Antibody recognition of a carrier domain-containing protein from a Pyrinomonadaceae bacterium

The target is a carrier domain-containing protein from a Pyrinomonadaceae bacterium, possibly a single domain of it. The binder is an antibody Fv, numbered sequentially along VH and along VL. All structures and binding effects described here are computed, and none is measured.

Target sequence: MGLDIVELFMAFEERFGIEIPDKDASELYTPRRVTDYVWNKVASEGMTREQVAAIVREVIIEERGITDFSDDSHFVDDMNMD

Starting Fv: VH: QVQLVQSGAEVKKPGSSVKVSCKASGGSISVKTISWVRQAPGQGLEWMGWILSLLDNENYAQKFQGRVIITADESSNTAYMELNSLKSEDTAVYYCAKIRGLQIIGGRITTPGYMAIWGQGTMVTVSS VL: DIVLTQTPLSLPVSLGDQASISCRSSQSVLHSNGNNYLHWYLQKPGQSPKLLIYKASNRFSGVPDRFSGSGSGTDFTLKISRVEAEDLGVYFCSQSLRPSGITFGAGTKLELK

Here is the predicted structure of the unmutated complex.
Amino acid sequence: MGLDIVELFMAFEERFGIEIPDKDASELYTPRRVTDYVWNKVASEGMTREQVAAIVREVIIEERGITDFSDDSHFVDDMNMD
Amino acid sequence: QVQLVQSGAEVKKPGSSVKVSCKASGGSISVKTISWVRQAPGQGLEWMGWILSLLDNENYAQKFQGRVIITADESSNTAYMELNSLKSEDTAVYYCAKIRGLQIIGGRITTPGYMAIWGQGTMVTVSS
Amino acid sequence: DIVLTQTPLSLPVSLGDQASISCRSSQSVLHSNGNNYLHWYLQKPGQSPKLLIYKASNRFSGVPDRFSGSGSGTDFTLKISRVEAEDLGVYFCSQSLRPSGITFGAGTKLELK
């Protein structure tokens, strides 16, 4: 994974207090996939999928400074992350 | 190009209230996570509180509990801080700041991060 | 409350000097996640504070590499390897270990001799 992607996933791990092994992270190349993965880990803690999705979006905006993306935007191909 | 733009200076009488606005502009910042800090003339920084509007969660410094109300209006991308029962000691510059690096476990902030981007400040003068 | 004590409160320098500012915390700010929630801000004259260093040692975007932060637990240091005119102002440390108790040091004024 490139530096942008590593930094982004470290930010997700920190925000949600979870671990995302590199093996799993390689499958999580859109905001939707990240949201589903994270929600699977935190749903039992009382978070809704909608709350997780909103937080995932906020982390991406904070780390990359971009807002012109959808849940299906590819981090590498559509959002220019390395 | 991300900015927090605050409302203009205000002069208030003791016992009144003030409501300072903080509008995020540039499109890449939200007011969902905002902290408020004040600075009396010639003095240091004093944290007032923060809001996490995504979870209807807010926290206030004990000193301001019961006098401060922090809110966010996401449709206008504007946060607000209201301070009631003003005293001359409340004369200060009031800052909003965007929080980053916070941690949320079990639907609650466990660490409120750091203040990454600050507004320009709003001078509030309380005098008879 | 976690009290932050900065030393010195005033630091007169010549341009080109190395400067060192200490921040001591009354309680450890090392979180169980391994991060130290201790941050450094610079307030230049007439300006709002700006973030320099977050989580003890991480430089914020656009901060020159002459700024470095170090320390863990209760003892933290901000260093400026060669002071420039744009570095003058008041430096604040801050801790954010818990959601209910963000605090600041009293500040260190970096000023010309």

The site is largely helical and rich in acid. It includes Glu14, Glu45, Glu58 and Glu62, together with Arg15, Gly17, Gln51 and the nonpolar Met47, Ala54 and Ile55. In the starting model, CDR-H3 runs along Glu14 to Gly17, CDR-H2 rests against Gln51 and Ala54, and lysines form salt bridges to Glu14 and Glu58. Residues labelled VH or VL belong to the binder, and the others to the target. Each variant is compared with the parent sequence, the best design up to that point.

(1) VH L54W + VH L102Q gives a large predicted loss. In the parent, VH Leu54 of CDR-H2 packs against Ala54, and VH Leu102 of CDR-H3 lies against Arg15. The variant has no reliable pose, so the bulkier ring and the polar amide are both suspects.

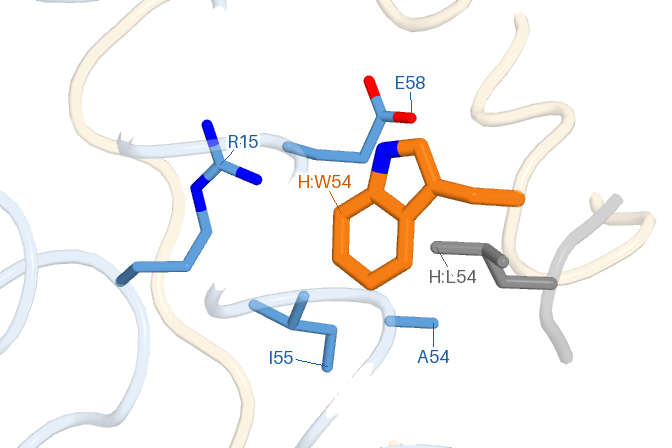
VH L54W near Arg15, Ala54, Ile55 and Glu58, with the old side chain gray, the new one orange and target residues blue. Throughout, dashed lines are the polar contacts of just the one model drawn; a bond that most other predictions lack is treated as absent in the text.

(2) VH T33G + VH L102G + VL N35T is predicted to improve binding and becomes the parent sequence. VH Gly102 gives up the packing on Arg15 but keeps its backbone hydrogen bond there, while the two CDR1 edits remove only marginal contacts. VH Ser30 loses its bond to Glu58, but VH Val31 now packs on Ala54 and Glu58, and VH Leu54 on Gln51. Smaller residues may let the loops settle differently.

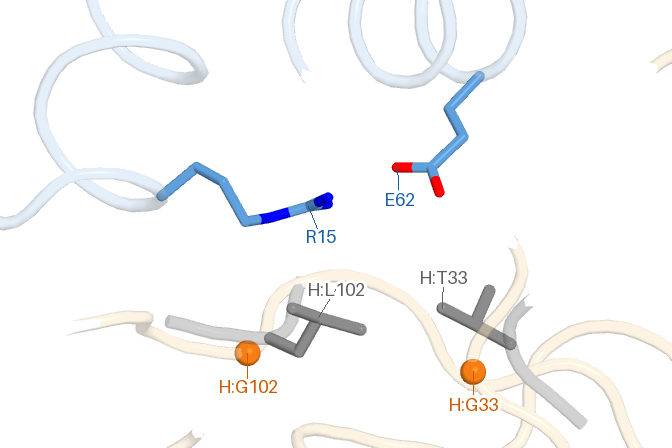
VH L102G + VH T33G with Arg15 and Glu62.

(3) VH R100W comes out ahead in the prediction and is carried forward. Tryptophan packs on Glu62 as arginine did, and the backbone of VH Gly101 gains a hydrogen bond to that glutamate, although VH Val31 leaves Ala54. A positive charge is apparently not essential here.

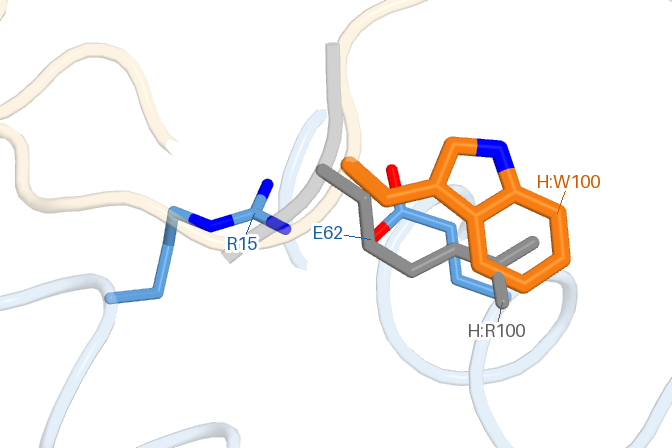
VH R100W with Arg15 and Glu62.

(4) VH G101I is far inferior by the score. The glycine's backbone bonds to both Arg15 and Glu62, and with isoleucine the complex cannot be modelled with confidence. A branched side chain may be hard to accommodate beside VH Trp100.

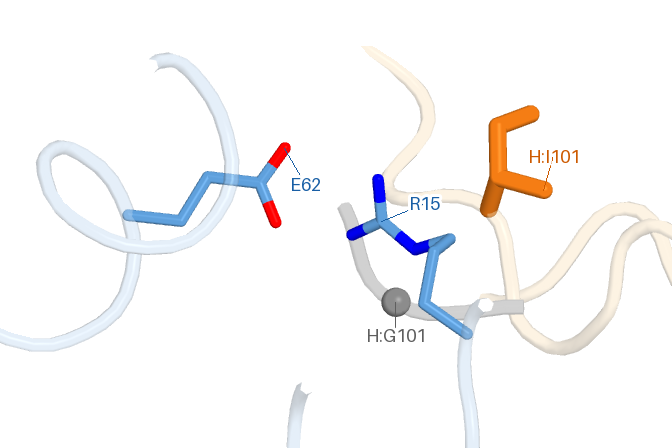
VH G101I laid onto the parent's pose, with Arg15 and Glu62.

(5) VH G101K + VH I104N + VH G107T is predicted to impair binding severely, and no dependable pose emerges. Besides replacing VH Gly101 and the peripheral VH Gly107, it removes VH Ile104, which pairs backbones with Arg15 and packs against Arg15, Met47 and Ile55. Asparagine is probably a poor match for that largely nonpolar patch, though its effect is not isolated.

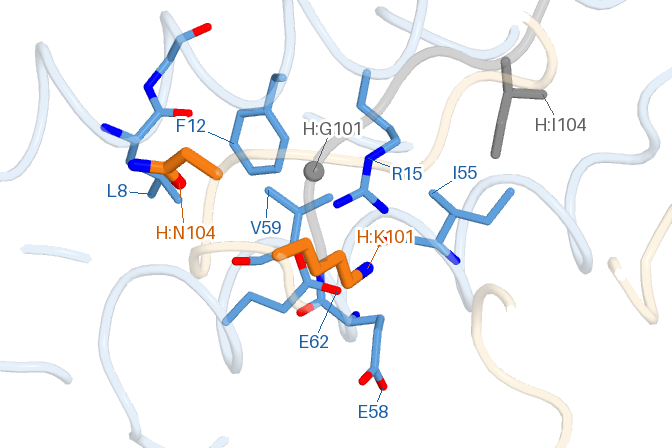
VH I104N + VH G101K laid onto the parent's pose, with target residues including Phe12, Arg15, Ile55 and Glu62.

(6) VH W100R + VH G101I + VH M115F yields a predicted gain and is the new parent sequence. The restored VH Arg100 packs on Glu62 and bonds to its backbone. VH Ile101 keeps the backbone bond to Arg15 and adds packing there, while VH Gly102 loses its own bond to Arg15. Position 115 of VH makes no lasting target contact either way. The isoleucine that fared badly in variant 4 thus depends on context, plausibly on its neighbour, although VH Phe115 may contribute indirectly.

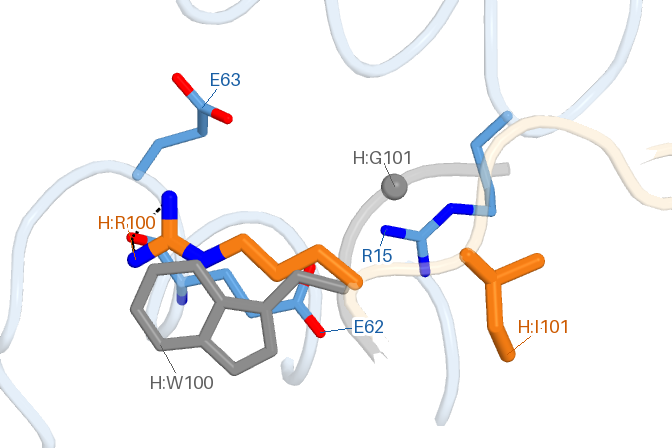
VH W100R + VH G101I with Arg15, Glu62 and Glu63.

(7) VH I101T falls behind in the prediction. Threonine retains both the backbone bond and the packing with Arg15; elsewhere VH Val31 leaves Glu58 and VH Leu55 gains Ile55. These contacts do not clearly explain the loss, but threonine offers less hydrocarbon surface to the arginine's aliphatic stem.

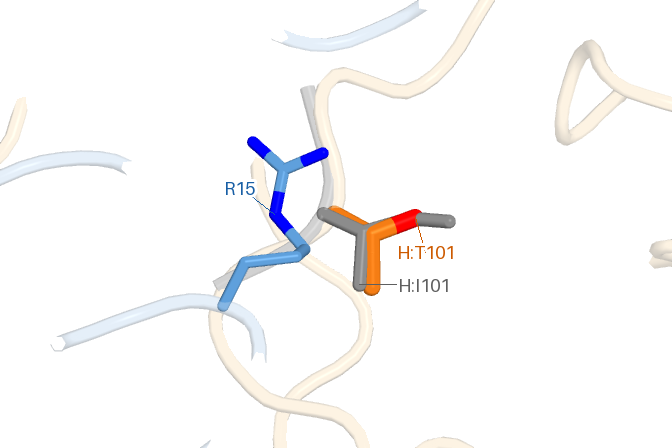
VH I101T with Arg15.

(8) VH L54R + VH G102A + VH I105L brings a large predicted loss, with no trustworthy pose. The old residues at VH 102 and 105 only graze the target, whereas VH Leu54 packs on Gln51, Ala54 and Ile55 and bonds to Gln51 through its backbone. A long, charged side chain on this patch is a plausible cause, though not a proven one.

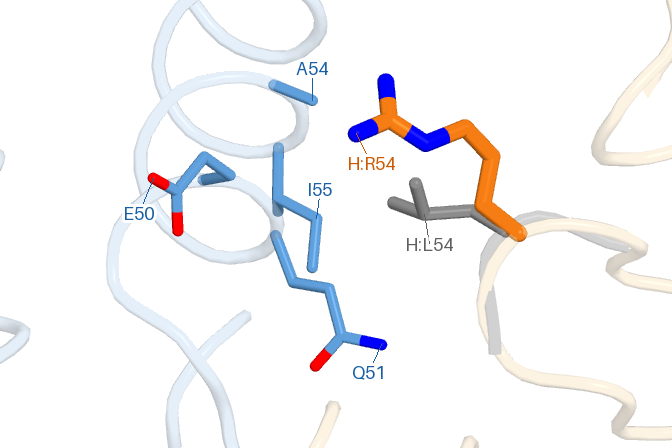
VH L54R laid onto the parent's pose, with Glu50, Gln51, Ala54 and Ile55.

(9) VH R100S + VH G102H + VH I105T ranks far below the parent by the score. Serine, probably too short, loses both of the arginine's interactions with Glu62, and VH Gln103 loses its bond to the Glu14 backbone. The new histidine and threonine make only faint contacts that offer little in return.

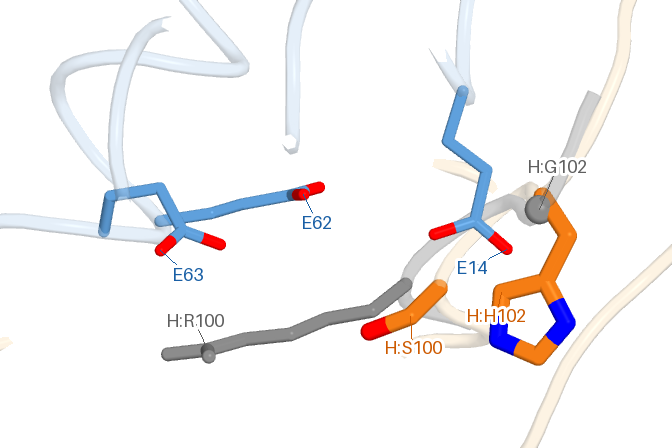
VH R100S + VH G102H with Glu14, Glu62 and Glu63.

(10) VH I101Q is predicted to impair binding greatly. The isoleucine packs on Arg15, and its replacement leaves the pose uncertain. Together with variant 7, this suggests that nonpolar bulk suits the position better than a polar group in this parent.

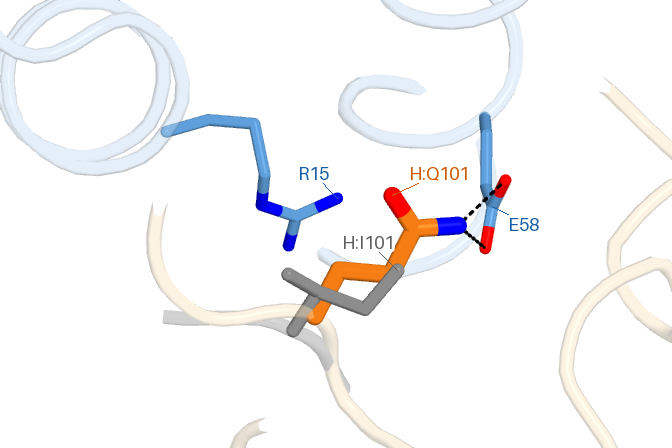
VH I101Q with Arg15 and Glu58.

(11) VH G106R + VL T35A is inferior by the score. Arginine keeps the glycine's backbone bond to Glu45 and adds packing, but forms no salt bridge. The VL edit removes a slight contact with Glu14. The contacts leave the loss unexplained.

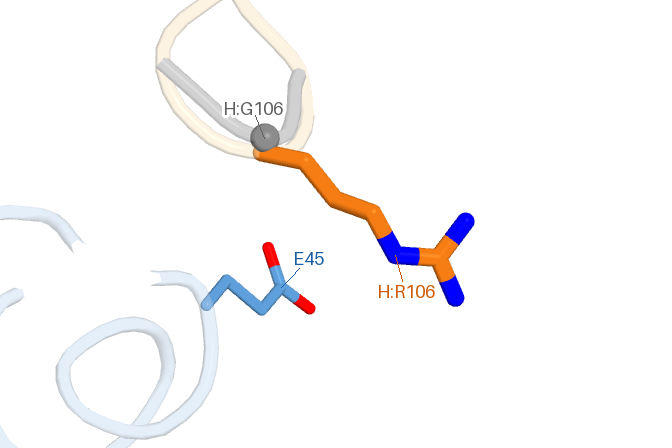
VH G106R with Glu45.

(12) VH K32Y + VL T35N comes out ahead in the prediction and becomes the parent sequence. In CDR-H1, tyrosine exchanges a salt bridge with Glu58 for packing against it. The restored VL Asn35 only brushes Glu14, but VL Lys55 gains packing there. Since VH Lys98 also pairs with Glu58, a ring may be more useful than a second charge, though the two edits are not separated.

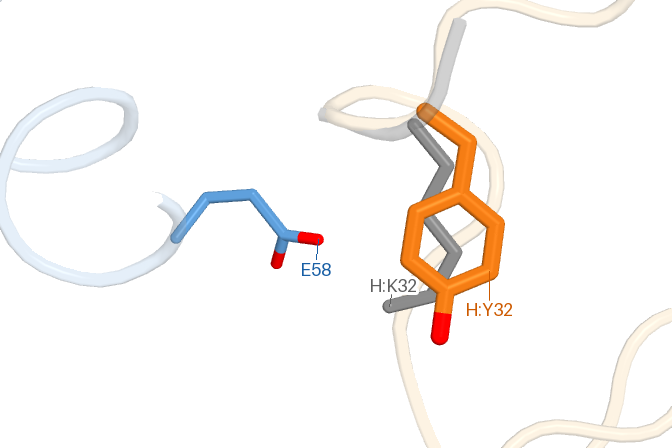
VH K32Y with Glu58.

(13) VH L55N produces a predicted loss. Asparagine hydrogen-bonds to Gln51 but gives up the leucine's packing on Met47 and Gln51. VH Val31 regains Ala54, yet VH Leu54 loses that contact and its bond to Gln51, and VH Gly106 releases Glu45. The new hydrogen bond seems a poor exchange for the nonpolar contact.

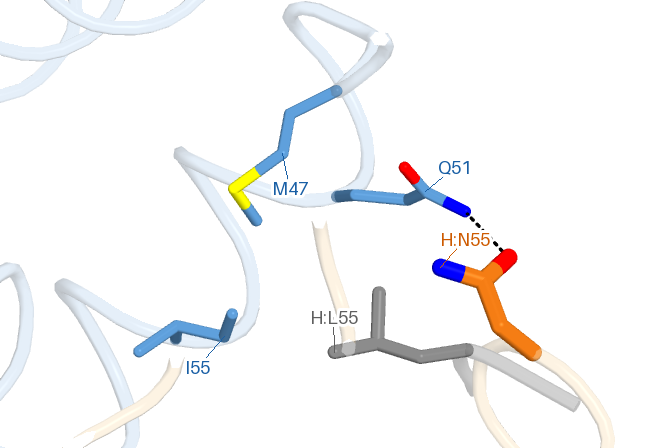
VH L55N with Met47, Gln51 and Ile55.

(14) VH R100P + VH G106Y finishes far behind in the prediction. Proline cannot donate a hydrogen bond and scarcely reaches Glu62, while tyrosine merely preserves the backbone bond to Glu45. VH Ile101 gains packing on Ile55, but this apparently fails to compensate.

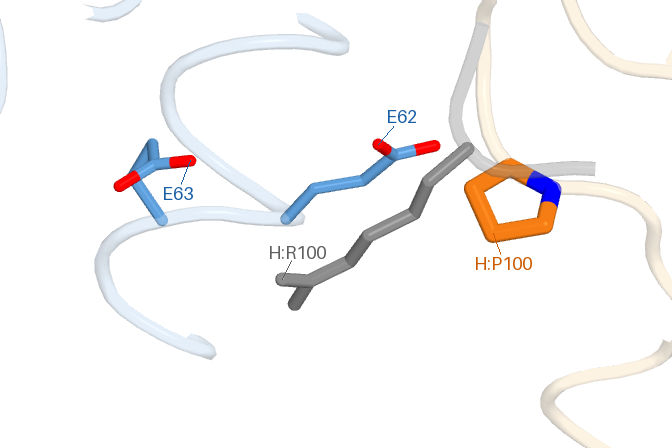
VH R100P with Glu62 and Glu63.

(15) VH K98E + VH G102N + VH G106W gives a large predicted loss. The salt bridges from VH Lys98 to Glu58 and Glu62 disappear, as do the bond from VH 106 to Glu45 and the packing of VH Gln103 on Gly17. The new glutamate and asparagine graze other residues, Arg57, Ile66 and Asp68, indicating a shifted pose. Repulsion from the acidic helix is a likely contributor.

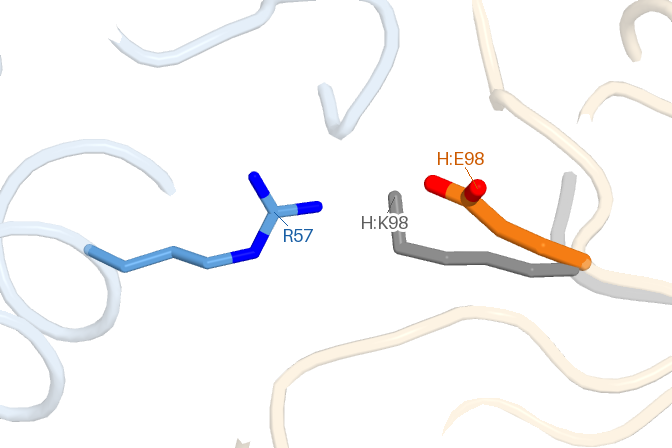
VH K98E with Arg57, the parent laid onto the variant's pose.

(16) VH I101E + VH Q103H is much inferior by the score. Histidine reproduces the glutamine's contacts with Glu14 and Gly17. The glutamate, however, loses the isoleucine's hold on Arg15 and sits near the like charges of Glu14 and Glu63. That repulsion probably outweighs new contacts from VH Leu55 to Ile55 and from VH Gly102 to Arg15.

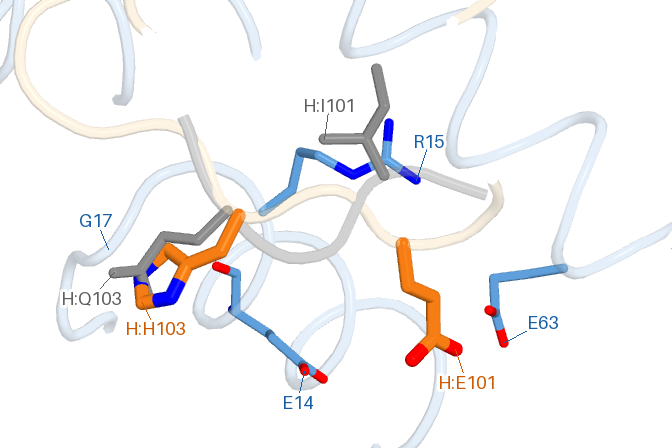
VH Q103H + VH I101E with Glu14, Arg15, Gly17 and Glu63.

(17) VH Y32I + VH I105T + VL Y37D is predicted to impair binding. Isoleucine makes much less contact with Glu58 than tyrosine did, and VH 105 remains peripheral. Aspartate in CDR-L1 removes the hydrogen bond from VL Tyr37 to Glu14, which also loses its bond from VH Gln103 and its packing with VL Lys55. Weaker engagement of both glutamates may account for the result.

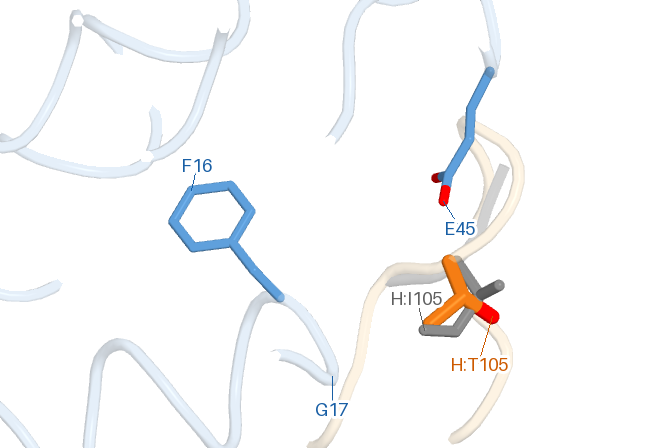
VH I105T with Phe16, Gly17 and Glu45.

The best design is variant 12, which has a confidently modelled interface and a large predicted gain over the start. Its net edits, all in VH, are K32Y + T33G + G101I + L102G + M115F.

Final Fv: VH: QVQLVQSGAEVKKPGSSVKVSCKASGGSISVYGISWVRQAPGQGLEWMGWILSLLDNENYAQKFQGRVIITADESSNTAYMELNSLKSEDTAVYYCAKIRIGQIIGGRITTPGYFAIWGQGTMVTVSS VL: DIVLTQTPLSLPVSLGDQASISCRSSQSVLHSNGNNYLHWYLQKPGQSPKLLIYKASNRFSGVPDRFSGSGSGTDFTLKISRVEAEDLGVYFCSQSLRPSGITFGAGTKLELK

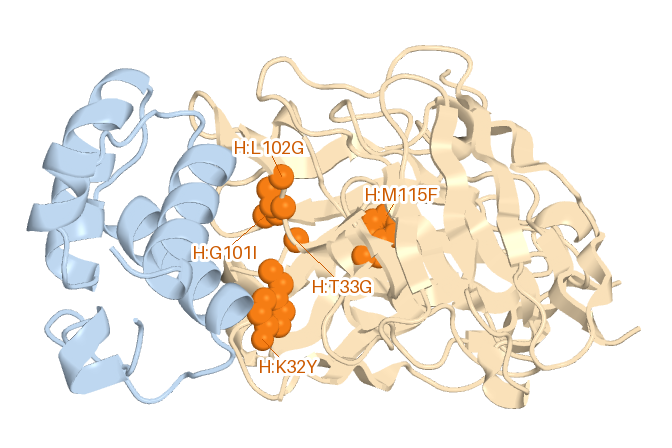
The final complex, with the target pale blue, the binder pale orange and side chains that differ from the start as orange spheres.

The predictions favor a binder that meets this target's acids with complementary groups and covers the hydrocarbon surface between them. On the acidic helix, VH Lys98 pairs with Glu58 and Glu62, while VH Val31 and Tyr32 pack on Glu58. VH 100 needs a side chain large enough to lie against Glu62, with arginine the choice alongside VH Ile101. Glu14 takes a salt bridge from VL Lys55 and hydrogen bonds from VL Tyr37 and VH Gln103. Aliphatic residues are favored at VH 101 and 104 against Arg15, and at VH 54 and 55 over Met47, Gln51, Ala54 and Ile55.

Glycine is the safest choice at VH 102 and 106, although its replacements there appear only alongside other edits. The predictions argue against acidic residues facing the glutamates, polar substitutes for the aliphatic contacts, and serine or proline at VH 100. Adjacent CDR-H3 positions are best judged together, since the same edit can be a predicted loss in one setting and part of a predicted gain in another.